The target was a bacterial acylphosphatase: MTRRARVAADHRPEAVPNSTDEKNLSVPVRAYRVTGRVQGVGFRWFTSRAAKELGVSGTVYNHSDGSVRVHARGALALLDQLETIIARGPVAGKVEAVERVEPSQTVKADGFRIQRTP

The starting binder was a nanobody (VHH) of 124 residues: QVQLVESGGGLVQAGDSLTLSCAASGRTSSTKRVGWFRQHPGKEREFVASILVSFGPTYYADSVKGRFTISRDDVKNMVYLQMNSLKPEDTAVYYCAATTRPISNLSPDEFDYWGQGTQVTVSS

Modelled complex:
Amino acid sequence: MTRRARVAADHRPEAVPNSTDEKNLSVPVRAYRVTGRVQGVGFRWFTSRAAKELGVSGTVYNHSDGSVRVHARGALALLDQLETIIARGPVAGKVEAVERVEPSQTVKADGFRIQRTP
Amino acid sequence: QVQLVESGGGLVQAGDSLTLSCAASGRTSSTKRVGWFRQHPGKEREFVASILVSFGPTYYADSVKGRFTISRDDVKNMVYLQMNSLKPEDTAVYYCAATTRPISNLSPDEFDYWGQGTQVTVSS
Repeated sequence: MTRRARVAADHRPEAVPNSTDEKNLSVPVRAYRVTGRVQGVGFRWFTSRAAKELGVSGTVYNHSDGSVRVHARGALALLDQLETIIARGPVAGKVEAVERVEPSQTVKADGFRIQRTP
Repeated sequence: QVQLVESGGGLVQAGDSLTLSCAASGRTSSTKRVGWFRQHPGKEREFVASILVSFGPTYYADSVKGRFTISRDDVKNMVYLQMNSLKPEDTAVYYCAATTRPISNLSPDEFDYWGQGTQVTVSS
């Protein structure tokens, strides 16, 4: 009885996502714009470590507007937990806002990476 | 390599509070997540709450949000479940569970180590 832990009521239960051809039963993806004192403070490493420990796939990168951008793929329960961790941020930083934004890139189920600024 | 022992279950009345404890021993430093599950009579185990050890966030099933609190004492290797405003629907065997690896979801199948369970009975 684990179906509710993975996906909101609008998604079908998923036993195991096993490929990108599972488009009819999508794994949740969220994107974040994180603002504050968040660049040059270890934020990307902090986020990557948290995502790996949670089992969340995706990317994190610095944006030219001074924000940090995160794309994350995983069960909603795990994405909620990542969001909480991101909002706290690393000790050297100061997160002022975490905004959910539309994903601007595809997220693969292949781990979590620090990405160069596009 | 991790052993878990629950305690604190019992018979209480609706509206009462109860604290469950989970004592961990063995190679506890490898533990990444500790959770509580419960099993109602004739049903599968269901997720109740979890805590991510290194980063700290807690997570709750909707049915217990605002009533139950999970917490951890890493010096004592103890995890607690504070259960307030108990309802007859909370009657179940409660299990402490742990994993040493990342998980894909909060299902029981994702947790590698389990306690024996402790019975909580809430009378109306």

The site was largely helical, formed by target residues between F46 and G55 and between A75 and R88. From the binder's CDR1, K32 lay against target E53 and R33 hydrogen-bonded to target Q81. CDR2 supplied most of the interface through L52, S54, F55, P57 and Y59, while L106 of CDR3 rested on target A77. Numbering is sequential along each chain and follows no antibody scheme.

All structures and outcomes were computed, with nothing measured in a laboratory. Each variant was made from the baseline, the best design up to that point, and compared with it.

## Variant 1: R33->S

The edit R33->S in CDR1 was predicted to be strongly unfavorable for binding. Arginine had reached across to hydrogen-bond with target Q81, and with serine no reliable pose was found. The short side chain probably could not span the gap.

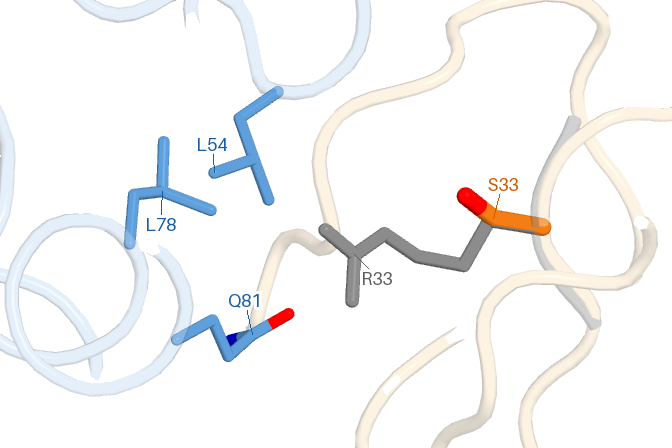
R33->S is overlaid on the earlier pose, with the old side chain gray, the new one orange, and target L54, L78 and Q81 blue. Dashes in these pictures mark polar contacts in a single prediction; the text counts only contacts that most of the models share.

## Variant 2: F55->Y

For predicted binding, F55->Y in CDR2 was harmful. Phenylalanine had nestled among target F46, R49, A50, E53 and I85. Tyrosine kept these neighbors and added a hydrogen bond to the backbone of A50, but that bond may not have repaid the cost of burying a hydroxyl.

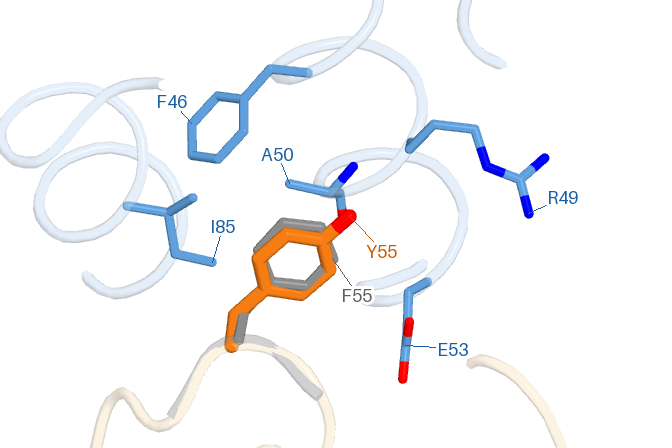
F55->Y is shown with target F46, R49, A50, E53 and I85.

## Variant 3: I103->V

Following I103->V in CDR3, modelled binding was enhanced, and the variant became the baseline. Isoleucine had only grazed target L54, G55 and L78. Valine settled against L78, and binder K32 gained a salt bridge with target E53. Removing one carbon may have let the surfaces seat more closely.

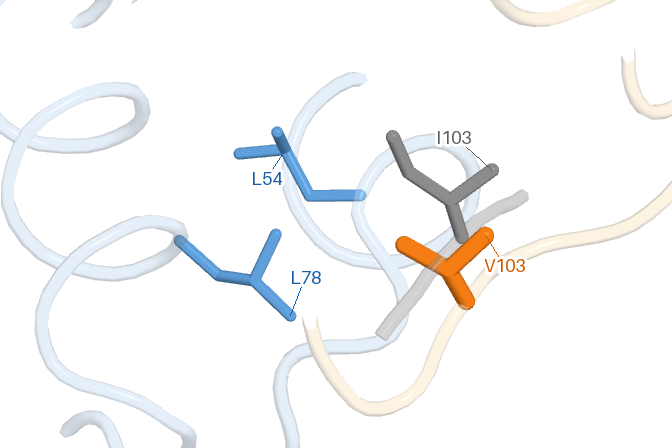
I103->V is shown with target L54 and L78.

## Variant 4: Y59->F

With Y59->F in CDR2, computed binding came out far weaker than for the baseline. Tyrosine had lain along target A77, D80 and Q81 and hydrogen-bonded to D80. Phenylalanine lacks only the hydroxyl, yet the variant could not be placed with confidence, which suggested that this bond anchored the interface.

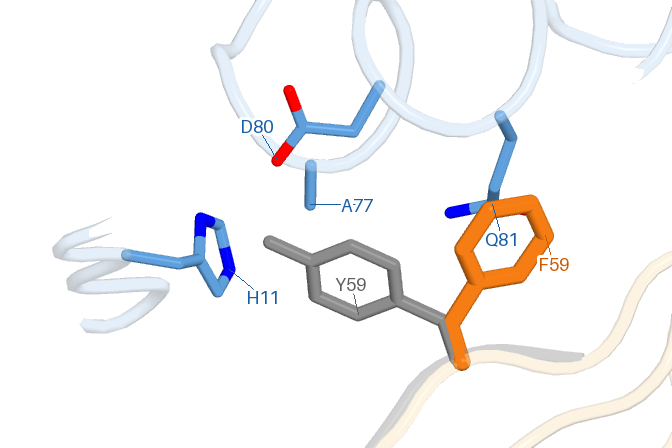
Y59->F is overlaid on the earlier pose beside target H11, A77, D80 and Q81.

## Variant 5: Y59->K

The prediction for Y59->K was strongly unfavorable. Lysine could in principle pair with target D80, but no dependable pose emerged. A flexible, charged chain was apparently a poor substitute for a ring that covered target A77 and Q81 while holding its hydroxyl in place.

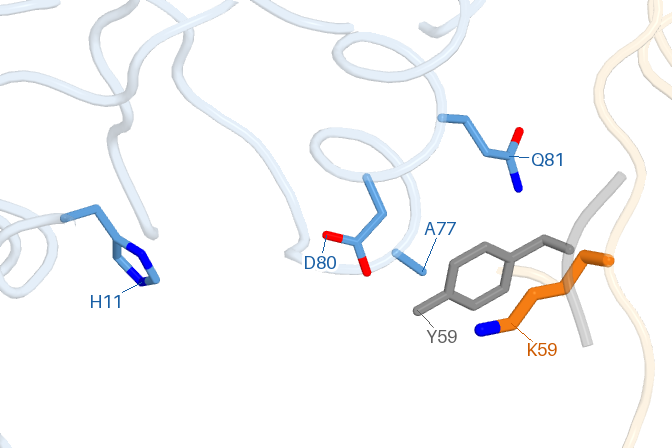
Y59->K is shown with target H11, A77, D80 and Q81.

## Variant 6: L106->F

For modelled binding, L106->F in CDR3 was harmful. Like leucine, phenylalanine rested on target A77, and binder P102 now met target G55. However, binder K32 lost its salt bridge with target E53, and binder Y59 lost both its packing and its hydrogen bond with target D80. The bulkier ring seemed to disturb contacts well beyond its own.

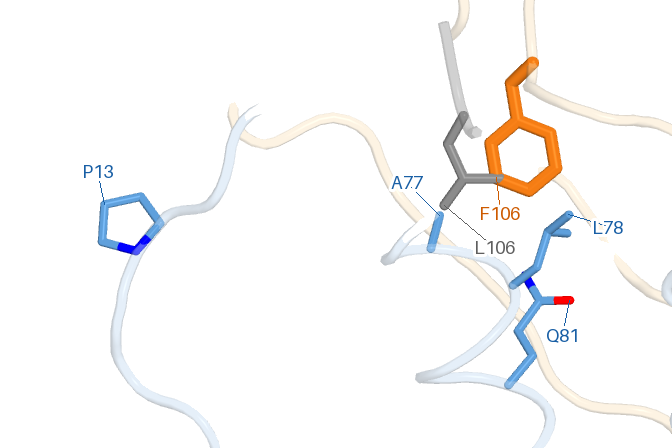
L106->F is shown with target P13, A77, L78 and Q81.

## Variant 7: V34->F/T99->V

Following V34->F/T99->V, in CDR1 and CDR3 respectively, predicted binding was enhanced, and both edits joined the baseline. Neither position had a consistent target contact before or after. Binder S54 exchanged its hydrogen bond to target E53 for simple packing, which did not explain the gain. The more hydrophobic pair may have supported the loops from within, but neither edit could be credited alone.

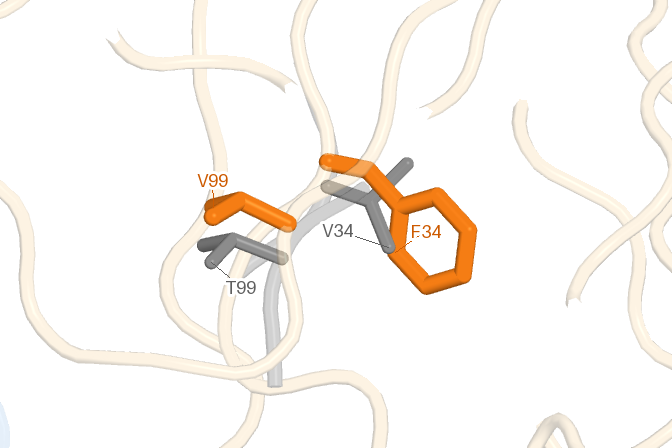
V34->F/T99->V is shown with no target residue near enough to draw.

## Variant 8: Y59->H/V103->G

With Y59->H/V103->G, expected binding came out far weaker than for the baseline, and the pose was uncertain. Histidine is shorter than tyrosine and may have failed to reach target D80. Glycine removed a side chain that by now only brushed target L54, G55 and L78, and may have loosened CDR3. Either edit could have been responsible.

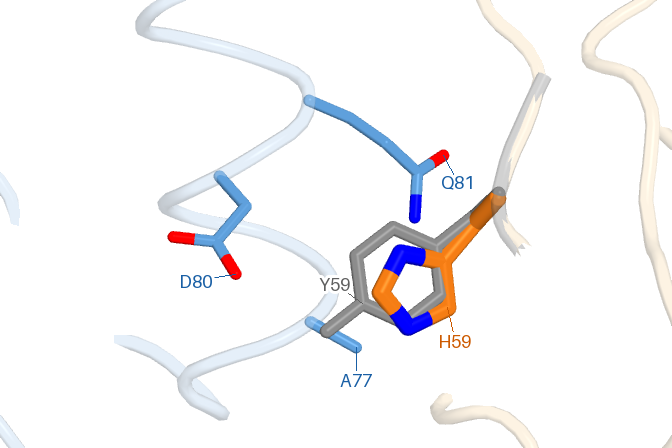
Y59->H is overlaid on the earlier pose beside target A77, D80 and Q81.

## Variant 9: L106->Y

The edit L106->Y was computed to be strongly unfavorable. Tyrosine kept the contact with target A77 and added a hydrogen bond to target Q81, while binder P102 again met target G55. As with phenylalanine here, binder Y59 lost its hydrogen bond to target D80, and the new contacts apparently did not compensate.

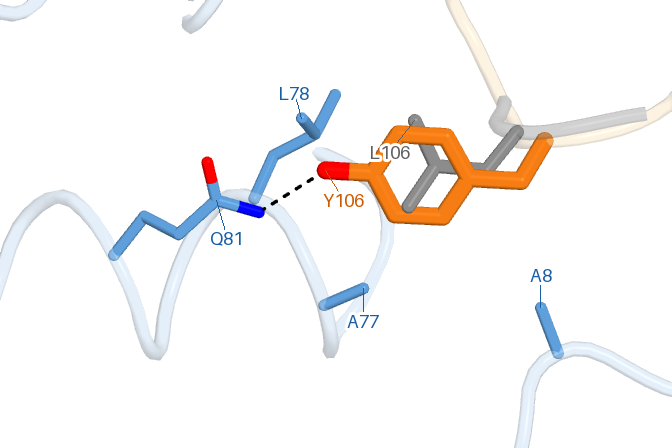
L106->Y is shown with target A8, A77, L78 and Q81, with the old binder overlaid on the new pose.

## Variant 10: R33->Y

For predicted binding, R33->Y was very harmful. Tyrosine hydrogen-bonded to target Q81 as arginine had, and also leaned against it, but the binder shifted on the target. Taken with the serine variant, this suggested that the position needed arginine's flexible reach or its charge as well as a hydrogen bond.

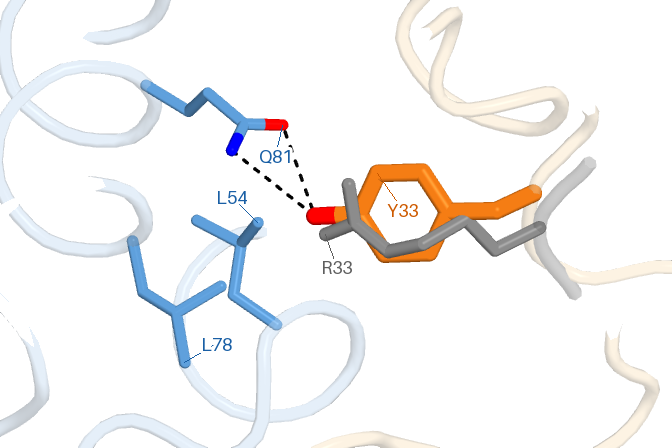
R33->Y is shown with target L54, L78 and Q81.

## Variant 11: L106->T

Following L106->T, modelled binding was greatly reduced. Leucine had covered target A77, whereas the threonine variant had no convincing pose. Threonine was probably too short or too polar for this nonpolar contact, much as the aromatic rings had seemed too large.

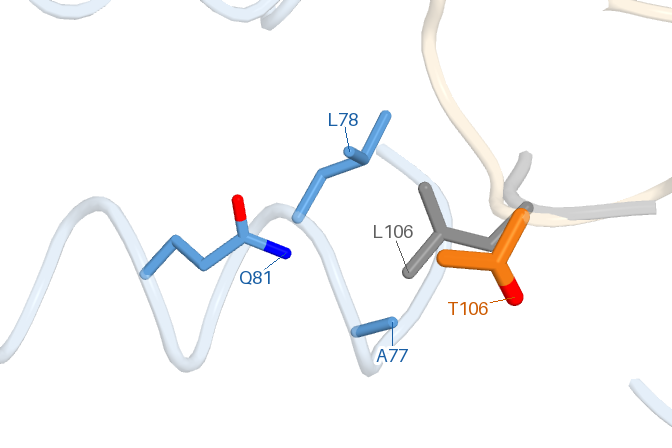
L106->T is overlaid on the earlier pose beside target A77, L78 and Q81.

## Variant 12: V103->I

With V103->I, which restored the starting residue, computed binding came out weaker than for the baseline. Both side chains only skimmed target L54, G55 and L78, so the contacts offered no explanation. The result nonetheless agreed with the earlier preference for valine.

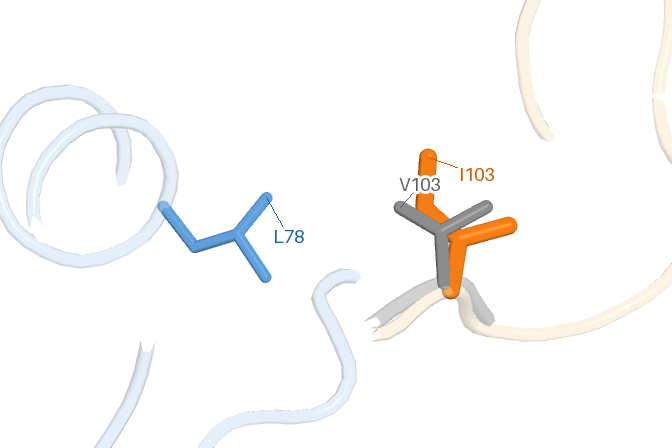
V103->I is shown with target L78.

## Variant 13: F55->L

The predicted effect of F55->L was strongly unfavorable. Leucine still touched target A50, E53 and I85 but no longer reached F46 or R49. Binder S54 went from packing against target E53 back to hydrogen-bonding with it. Hydrophobicity alone seemed insufficient at position 55, where a full ring was probably needed to fill the space.

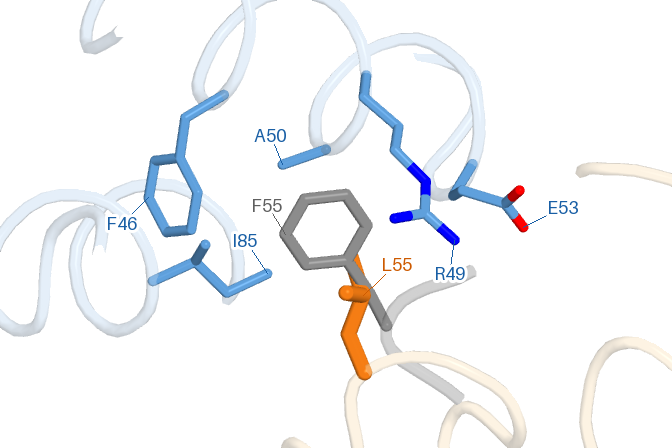
F55->L is shown with target F46, R49, A50, E53 and I85.

## Variant 14: V53->A/N105->T

For expected binding, V53->A/N105->T was very harmful. Position 53 in CDR2 made no lasting target contact with either side chain, and position 105 in CDR3 lost only a faint touch on target A75 and L78. These small changes did not account for the result. Altered loop shape was possible, but the effects of the two edits could not be separated.

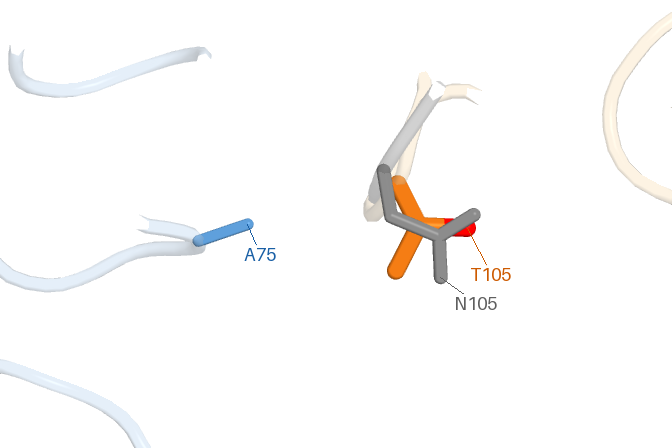
N105->T is shown with target A75.

## Variant 15: T58->I/V103->A

Following T58->I/V103->A, predicted binding was greatly reduced, and no trustworthy pose remained. T58 in CDR2 had only grazed target Q81, and binder V103 had been similarly light on target L54, G55 and L78. One or both may have mattered more for loop structure than for direct contact.

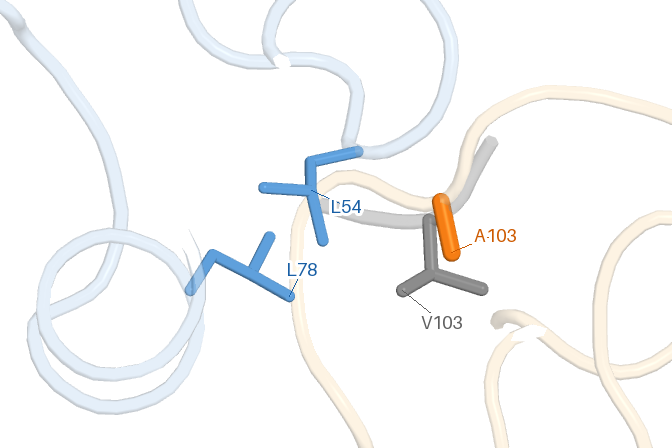
V103->A is shown with target L54 and L78.

## Variant 16: P57->V

With P57->V in CDR2, modelled binding came out stronger than for the baseline, and the edit was kept. In the baseline, proline had lain against target Q81 and I85. Valine retained both and also reached target T84, while binder S54 regained its hydrogen bond to target E53. The branched side chain may have covered the helix better, or release of proline's backbone constraint may have let the loop adjust.

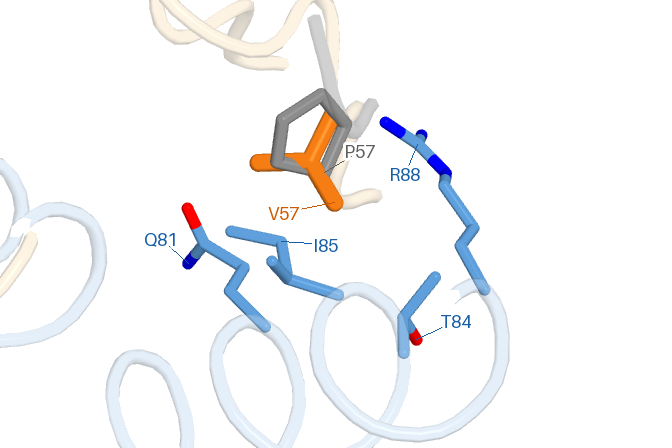
P57->V is shown with target Q81, T84, I85 and R88.

## The resulting design

The best design was variant 16, which carried V34->F/P57->V/T99->V/I103->V. It was predicted to bind far better than the starting nanobody, and its interface was modelled with confidence.

Its sequence was: QVQLVESGGGLVQAGDSLTLSCAASGRTSSTKRFGWFRQHPGKEREFVASILVSFGVTYYADSVKGRFTISRDDVKNMVYLQMNSLKPEDTAVYYCAAVTRPVSNLSPDEFDYWGQGTQVTVSS

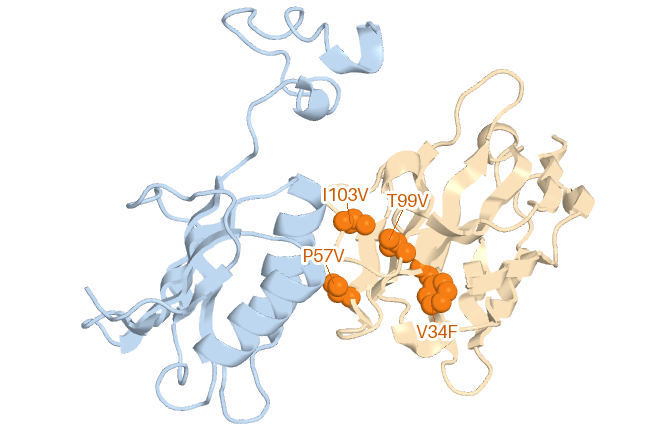
The final complex is shown with the target pale blue, the binder pale orange, and side chains that differ from the start as orange spheres.

The predictions favored a binder that combined close nonpolar fit with well-placed polar groups. Binder position 55 called for phenylalanine against target F46, R49, A50, E53 and I85, and in the final design its backbone also hydrogen-bonded to target R88. Position 59 called for tyrosine, with its hydroxyl on target D80, and position 33 for arginine reaching target Q81. Binder K32, L52 and S54 gathered around target E53, although no edit tested them.

Around these residues, the predictions favored aliphatic side chains of moderate size: leucine at 106 on target A77, valine at 57 along target Q81, T84 and I85, and valine at 103 near target L78. Binder F34 and V99 were favored as a pair, without steady target contact.

The changes to avoid, by the same predictions, were removing the hydroxyl of binder Y59, replacing R33 with a short or aromatic residue, shrinking or hydroxylating F55, and placing a ring or a small polar residue at 106. An added hydrogen bond was no guarantee of improvement, since at both 55 and 106 it came with weaker predicted binding.